# Mutating a nanobody against an XRE family regulator

A loop tyrosine is the lone aromatic residue in a site otherwise formed largely by helices. The site belongs to the target, an XRE family transcriptional regulator from Oxalobacteraceae, and the binder is a nanobody. All structures and outcomes here are model predictions, and experiments might show different effects.

Target sequence: MLKPVEPLLIDWFYVLLDIQRKGYTPATIGMAIDVPRTTILGWRDLHANPRHIDGEKLIALWCSVTGNTRETLPKATALKV

Starting nanobody: EVQLQASGGGLVQPGGSLRLSCAASGIILNEFLMSWYRQAPGKQREVVATILGNGFAFYQDSVEGRFTISRDMAKNTVYLQMNSLKPEDTAVYFCNAVRPTNDDEEYWGQGTQVTVSS

Here is the predicted structure of the unmutated complex.
Amino acid sequence: MLKPVEPLLIDWFYVLLDIQRKGYTPATIGMAIDVPRTTILGWRDLHANPRHIDGEKLIALWCSVTGNTRETLPKATALKV
Amino acid sequence: EVQLQASGGGLVQPGGSLRLSCAASGIILNEFLMSWYRQAPGKQREVVATILGNGFAFYQDSVEGRFTISRDMAKNTVYLQMNSLKPEDTAVYFCNAVRPTNDDEEYWGQGTQVTVSS
């Protein structure tokens, strides 16, 4: 049963940054989750949001690479920075 | 020198099973993204399954639930167990390794033909 929580806005830039800090490149991230490198760059550089399925794959990659749990995902404010 | 030796292909009837093997030398499997790709005649090569260094795996939608990628670290070998094979799975299958820290460090095995035909 899910508890009511604050809106969770995943900060995809920092998710990608964490993965890259472990040595992955945009190309190898794309290979891991079957997404073109240019799409990864769009998420990172143009603040595009992944579709739900791609987001779930990216979260799974982030967890596997960093050793963190989903609960510790980088979060963004609901407001622009 | 890095070598990837893919084997295990063959002719099988629909509904049958095959296990592909990719014996690797010159790399440590958990340092690489290991994938199986396939290429059917007249089509572009597509990824079928990928296993991450920590053992987590992703699958193409069309094979999920039927195919399983796995590793034997003692034999430095990656497997693709293919169950419930369909004619549309007919293709040349390739083993691929890429180092996550350097996408120029990418290696391909020779293809192994899988044919699913009655």

Numbering is sequential along each chain, not an antibody scheme. Each candidate is one binder mutation made on, and compared with, the incumbent, the best design so far.

## Candidate 1

Following mutation of arginine 99 to valine, predicted binding is reduced. This CDR3 arginine only grazes target Thr28, yet the variant cannot be placed with confidence. So faint a contact does not explain the loss, and Arg99 stays.

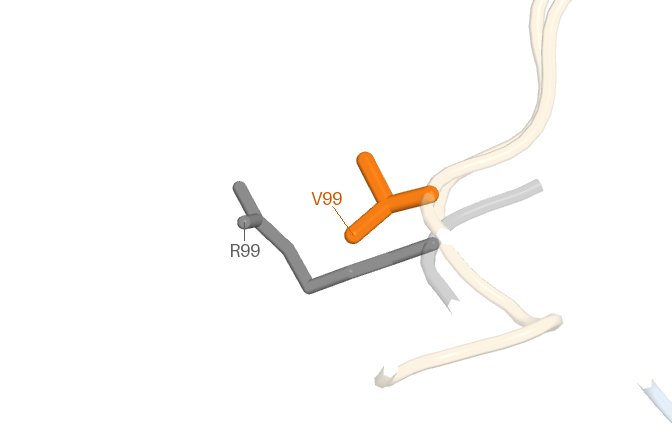
Arginine 99 to valine, with the old side chain gray and the new orange; target residues, blue in close-ups, are too distant to appear. In every panel, a dashed line is a polar contact in that particular model; only those that persist from model to model count as bonds in the text.

## Candidate 2

For predicted binding, leucine 52 to isoleucine is beneficial. In CDR2, leucine rests against target Leu61 and Ser64; isoleucine brushes these more lightly, along with Tyr24, Ala32 and Val65. Binder Phe56 gains contact with target Ser64, and Phe58 with Leu61, so the altered branching may help those rings settle. This becomes the incumbent.

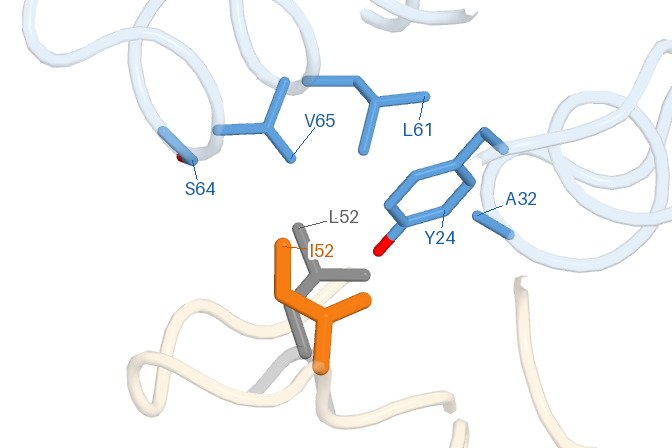
Leucine 52 to isoleucine, with target Tyr24, Ala32, Leu61, Ser64 and Val65.

## Candidate 3

The leucine 33 to methionine variant is predicted to bind about as well. This CDR1 residue keeps target Thr28 and Ala32 but exchanges Tyr24 for Met31, apparently an even trade of nonpolar contact. Leu33 stays.

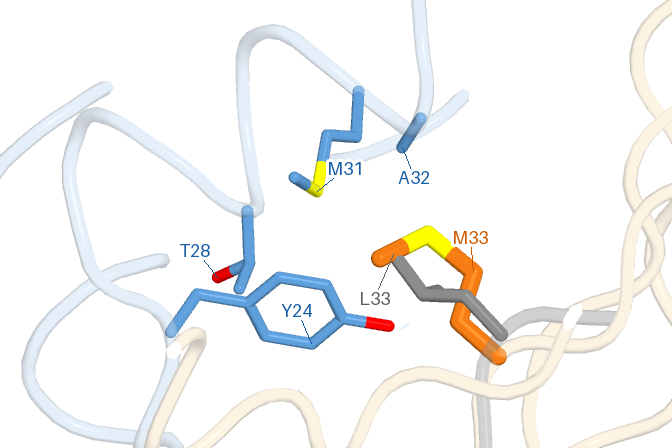
Leucine 33 to methionine, with target Tyr24, Thr28, Met31 and Ala32.

## Candidate 4

After phenylalanine 58 is changed to tryptophan, modelled binding falls sharply. The CDR2 phenyl ring nestles among target Ala32, Ile33, Lys57, Ala60 and Leu61, whereas tryptophan yields no reliable arrangement. Its larger ring may not fit, and Phe58 remains.

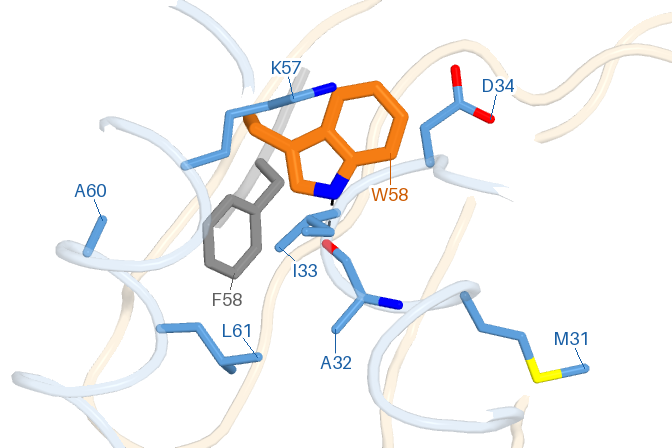
Phenylalanine 58 to tryptophan, with target residues including Ile33, Lys57, Ala60 and Leu61.

## Candidate 5

Threonine 50 to methionine is strongly detrimental to predicted binding. The CDR2 threonine just reaches target Met31 and Ala32, and the variant's placement is uncertain. A longer chain may crowd the helix. Thr50 is kept.

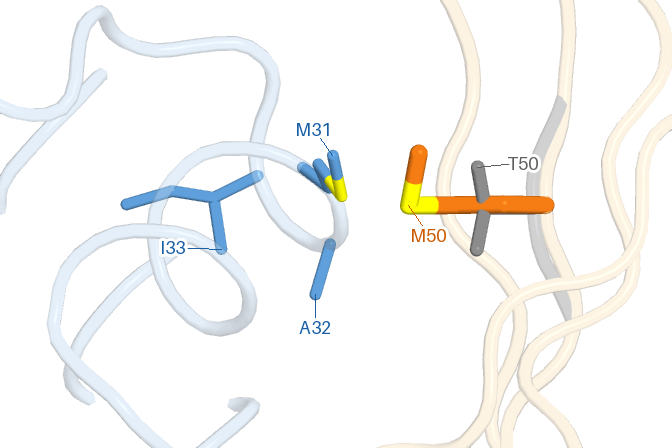
Threonine 50 to methionine, laid onto the earlier design's pose, with target Met31, Ala32 and Ile33.

## Candidate 6

The leucine 33 to isoleucine variant binds worse in the model. Both residues meet target Tyr24, Thr28 and Ala32, so contacts do not explain it. Branching next to the backbone, which leucine and methionine lack, may be awkward here. Leu33 stays.

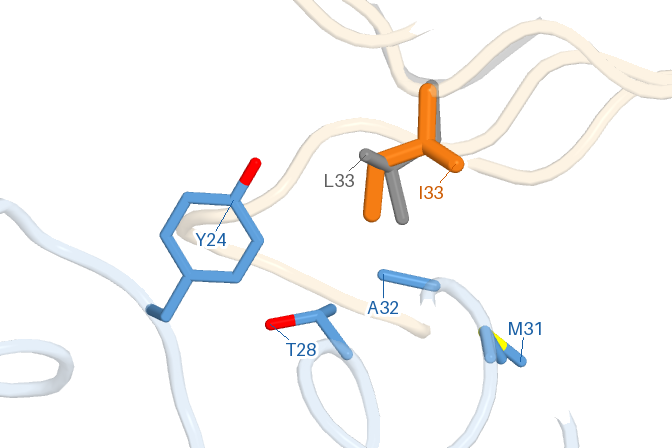
Leucine 33 to isoleucine, with target Tyr24, Thr28, Met31 and Ala32.

## Candidate 7

Following mutation of aspartate 104 to serine, predicted binding is enhanced. Neither residue holds a lasting contact with the target. Removing a charge from the acidic stretch of CDR3 may help indirectly. Ser104 joins Ile52 in the incumbent.

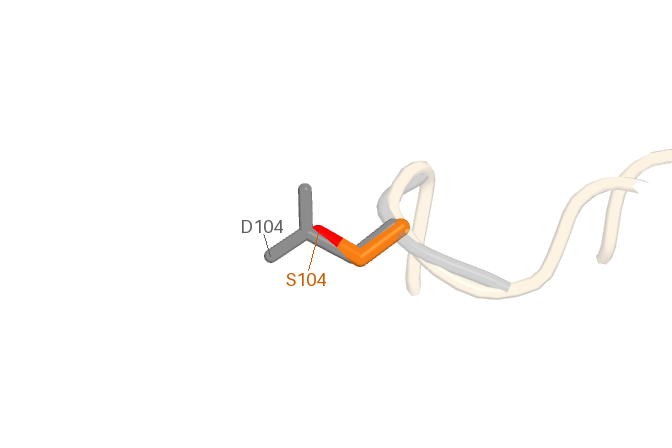
Aspartate 104 to serine, with no target residue near enough to draw.

## Candidate 8

For computed binding, valine 98 to tyrosine is highly detrimental. The CDR3 valine makes a compact hydrophobic contact with target Met31, while tyrosine leaves the complex poorly defined. The ring is probably too bulky, and Val98 remains.

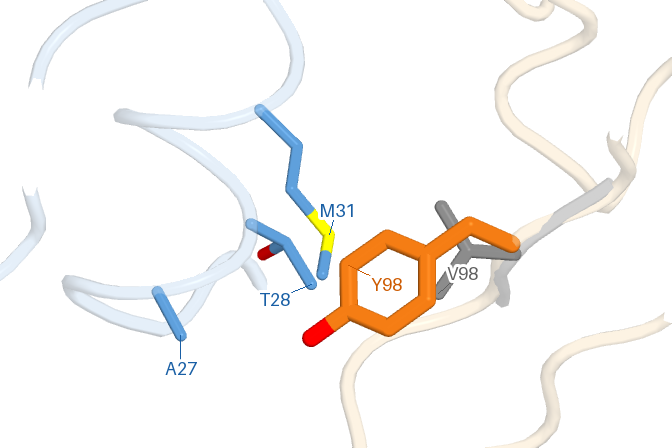
Valine 98 to tyrosine, laid onto the earlier design's pose, with target Ala27, Thr28 and Met31.

## Candidate 9

The phenylalanine 56 to lysine variant is expected to bind worse. The CDR2 ring covers target Ala60 and Ser64; lysine keeps only Ser64. A flat nonpolar face likely suits these small helical residues better than a flexible, charged chain. Phe56 stays.

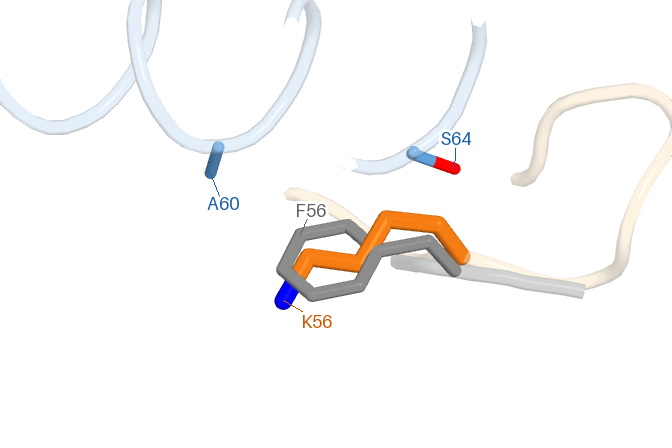
Phenylalanine 56 to lysine, with target Ala60 and Ser64.

## Candidate 10

With phenylalanine 58 changed to isoleucine, predicted binding is greatly reduced. No dependable pose replaces the ring's seat between target Ile33 and Leu61. Since both smaller and larger hydrophobic residues fare badly, shape seems to matter. Phe58 is retained.

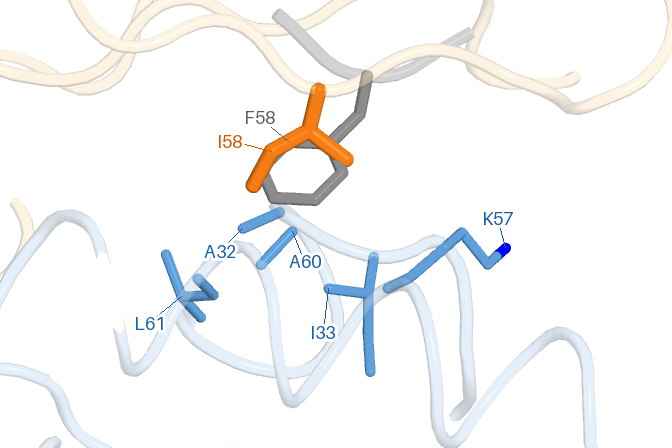
Phenylalanine 58 to isoleucine, with target Ala32, Ile33, Lys57, Ala60 and Leu61.

## Candidate 11

Glycine 53 to proline is beneficial for modelled binding. Glycine has no persistent target contact, while proline skims Tyr24. In CDR3, binder Pro100 and Thr101 gain backbone-to-backbone hydrogen bonds with target Thr25 and Gly23, respectively. Proline may stiffen CDR2 and so improve the overall seating. The incumbent now carries Ile52, Pro53 and Ser104.

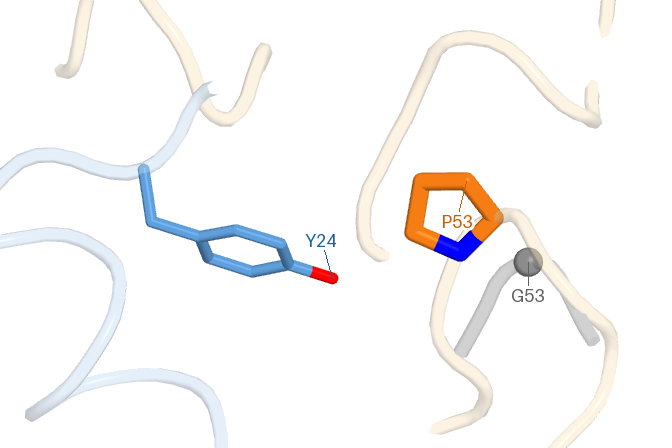
Glycine 53 to proline, with target Tyr24.

## Candidate 12

The proline 53 to leucine variant is predicted to bind far worse. Leucine also skims target Tyr24, and binder Ile52 even gains firmer contact with Leu61. Contacts therefore do not account for the drop, which suggests that proline's backbone restraint is what counts. Pro53 stays.

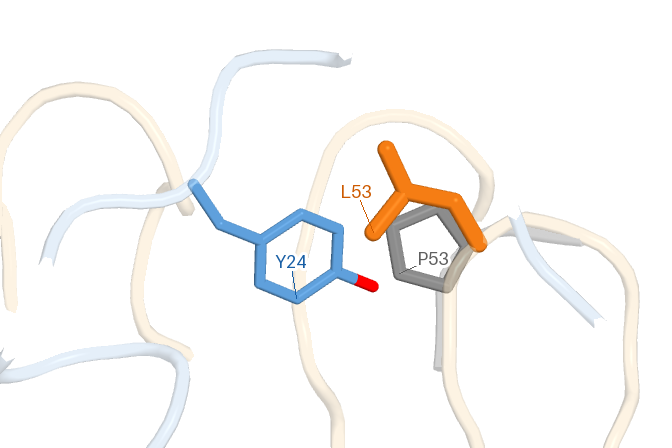
Proline 53 to leucine, with target Tyr24.

## Candidate 13

Following mutation of isoleucine 52 to glutamine, computed binding drops steeply. Isoleucine's light contacts, including target Tyr24, Leu61 and Val65, give way to an uncertain pose. A polar amide probably suits this largely hydrophobic patch less than leucine or isoleucine does. Ile52 remains.

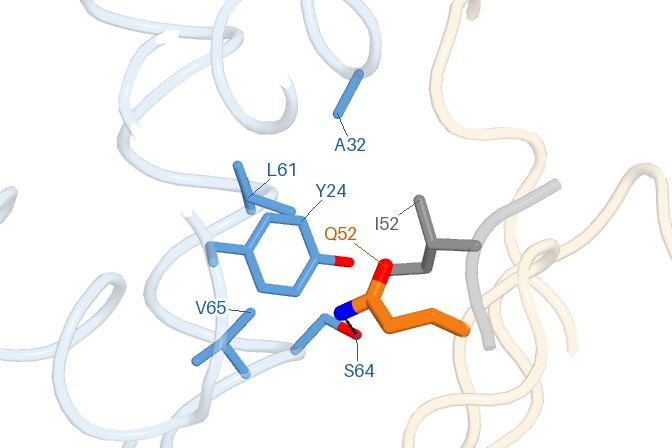
Isoleucine 52 to glutamine, with target Tyr24, Ala32, Leu61, Ser64 and Val65.

## Candidate 14

For predicted binding, asparagine 54 to histidine is neutral. The CDR2 asparagine hydrogen-bonds to target Ser64, including its backbone; histidine instead leans on Ser64 and Val65. Binder Ile52 firms up against Leu61, while Phe56 loses Ser64. Gains and losses appear to cancel, and Asn54 stays.

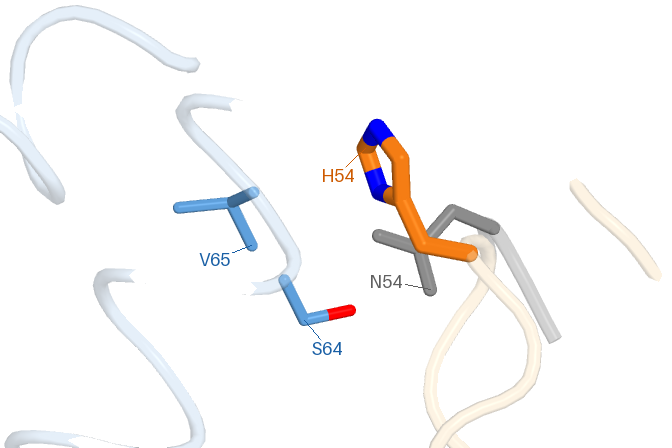
Asparagine 54 to histidine, with target Ser64 and Val65.

## Candidate 15

The phenylalanine 58 to tryptophan variant, now on an incumbent with Pro53 and Ser104, is again predicted to bind far worse. Phenylalanine's broad contact with both target helices is replaced by no trustworthy pose, suggesting that the intervening mutations make no extra room. Phe58 stays.

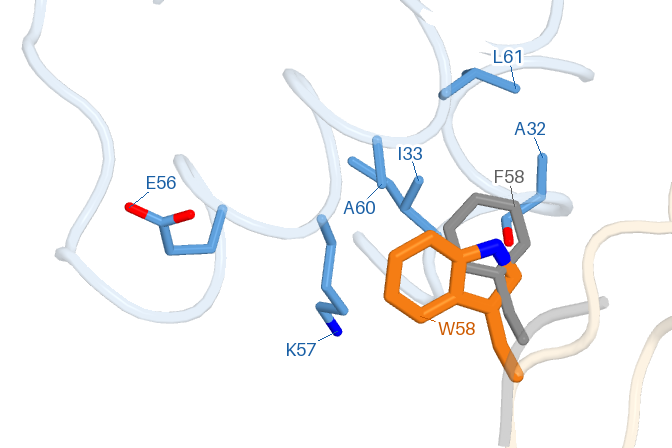
Phenylalanine 58 to tryptophan, with target residues including Ile33, Glu56, Lys57 and Leu61.

## Candidate 16

After threonine 101 is changed to leucine, predicted binding is essentially unaltered. Both residues lie against target Gly23 and share a main-chain hydrogen bond with it, which probably explains why the side chain matters little. Thr101 is kept.

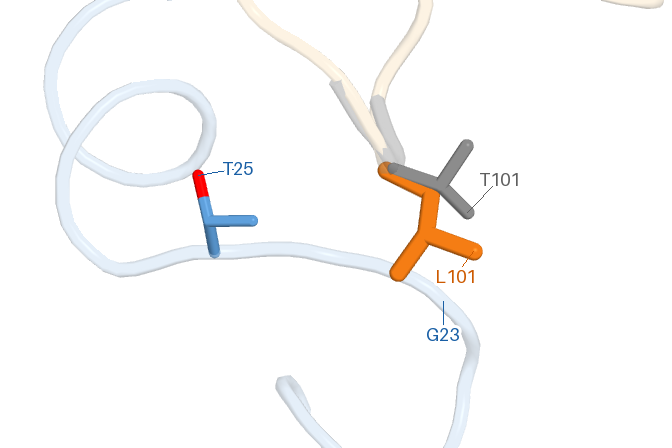
Threonine 101 to leucine, with target Gly23 and Thr25.

## The final design

The overall best is candidate 11, combining leucine 52 to isoleucine, glycine 53 to proline and aspartate 104 to serine. It is predicted to bind far better than the start, with a confidently modelled interface.

Final sequence: EVQLQASGGGLVQPGGSLRLSCAASGIILNEFLMSWYRQAPGKQREVVATIIPNGFAFYQDSVEGRFTISRDMAKNTVYLQMNSLKPEDTAVYFCNAVRPTNDSEEYWGQGTQVTVSS

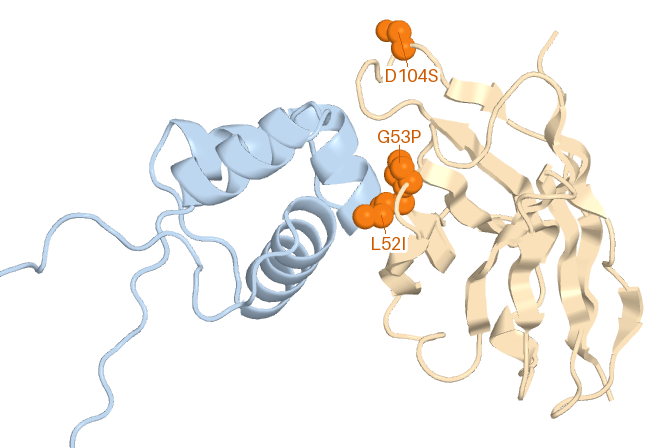
The final complex, with the target pale blue, the binder pale orange and side chains that differ from the start as orange spheres.

## What this target wants

The predictions favor closely fitted hydrophobic side chains against the target's helices. Binder Phe58 sits among Ala32, Ile33, Lys57, Ala60 and Leu61, and Phe56 covers Ala60 and Ser64. Position 52 does best with isoleucine, position 33 takes leucine or methionine over Thr28 and Ala32, and compact Val98 meets Met31.

Along the target's Tyr24 loop, the modelled grip relies largely on backbone hydrogen bonds from binder Pro100 and Thr101, which appear once proline occupies position 53. Position 101 also tolerates leucine, and position 54 accepts asparagine or histidine beside target Ser64. Serine is preferred over aspartate at 104. Binder Val47 and Asp103 touch target Asp34 and Ala27, respectively, but remain untested.

The predictions argue against added bulk at binder positions 50, 58 and 98, isoleucine at 33 or 58, glutamine at 52, lysine at 56 and valine at 99. They also disfavor giving up Pro53, however little target it touches.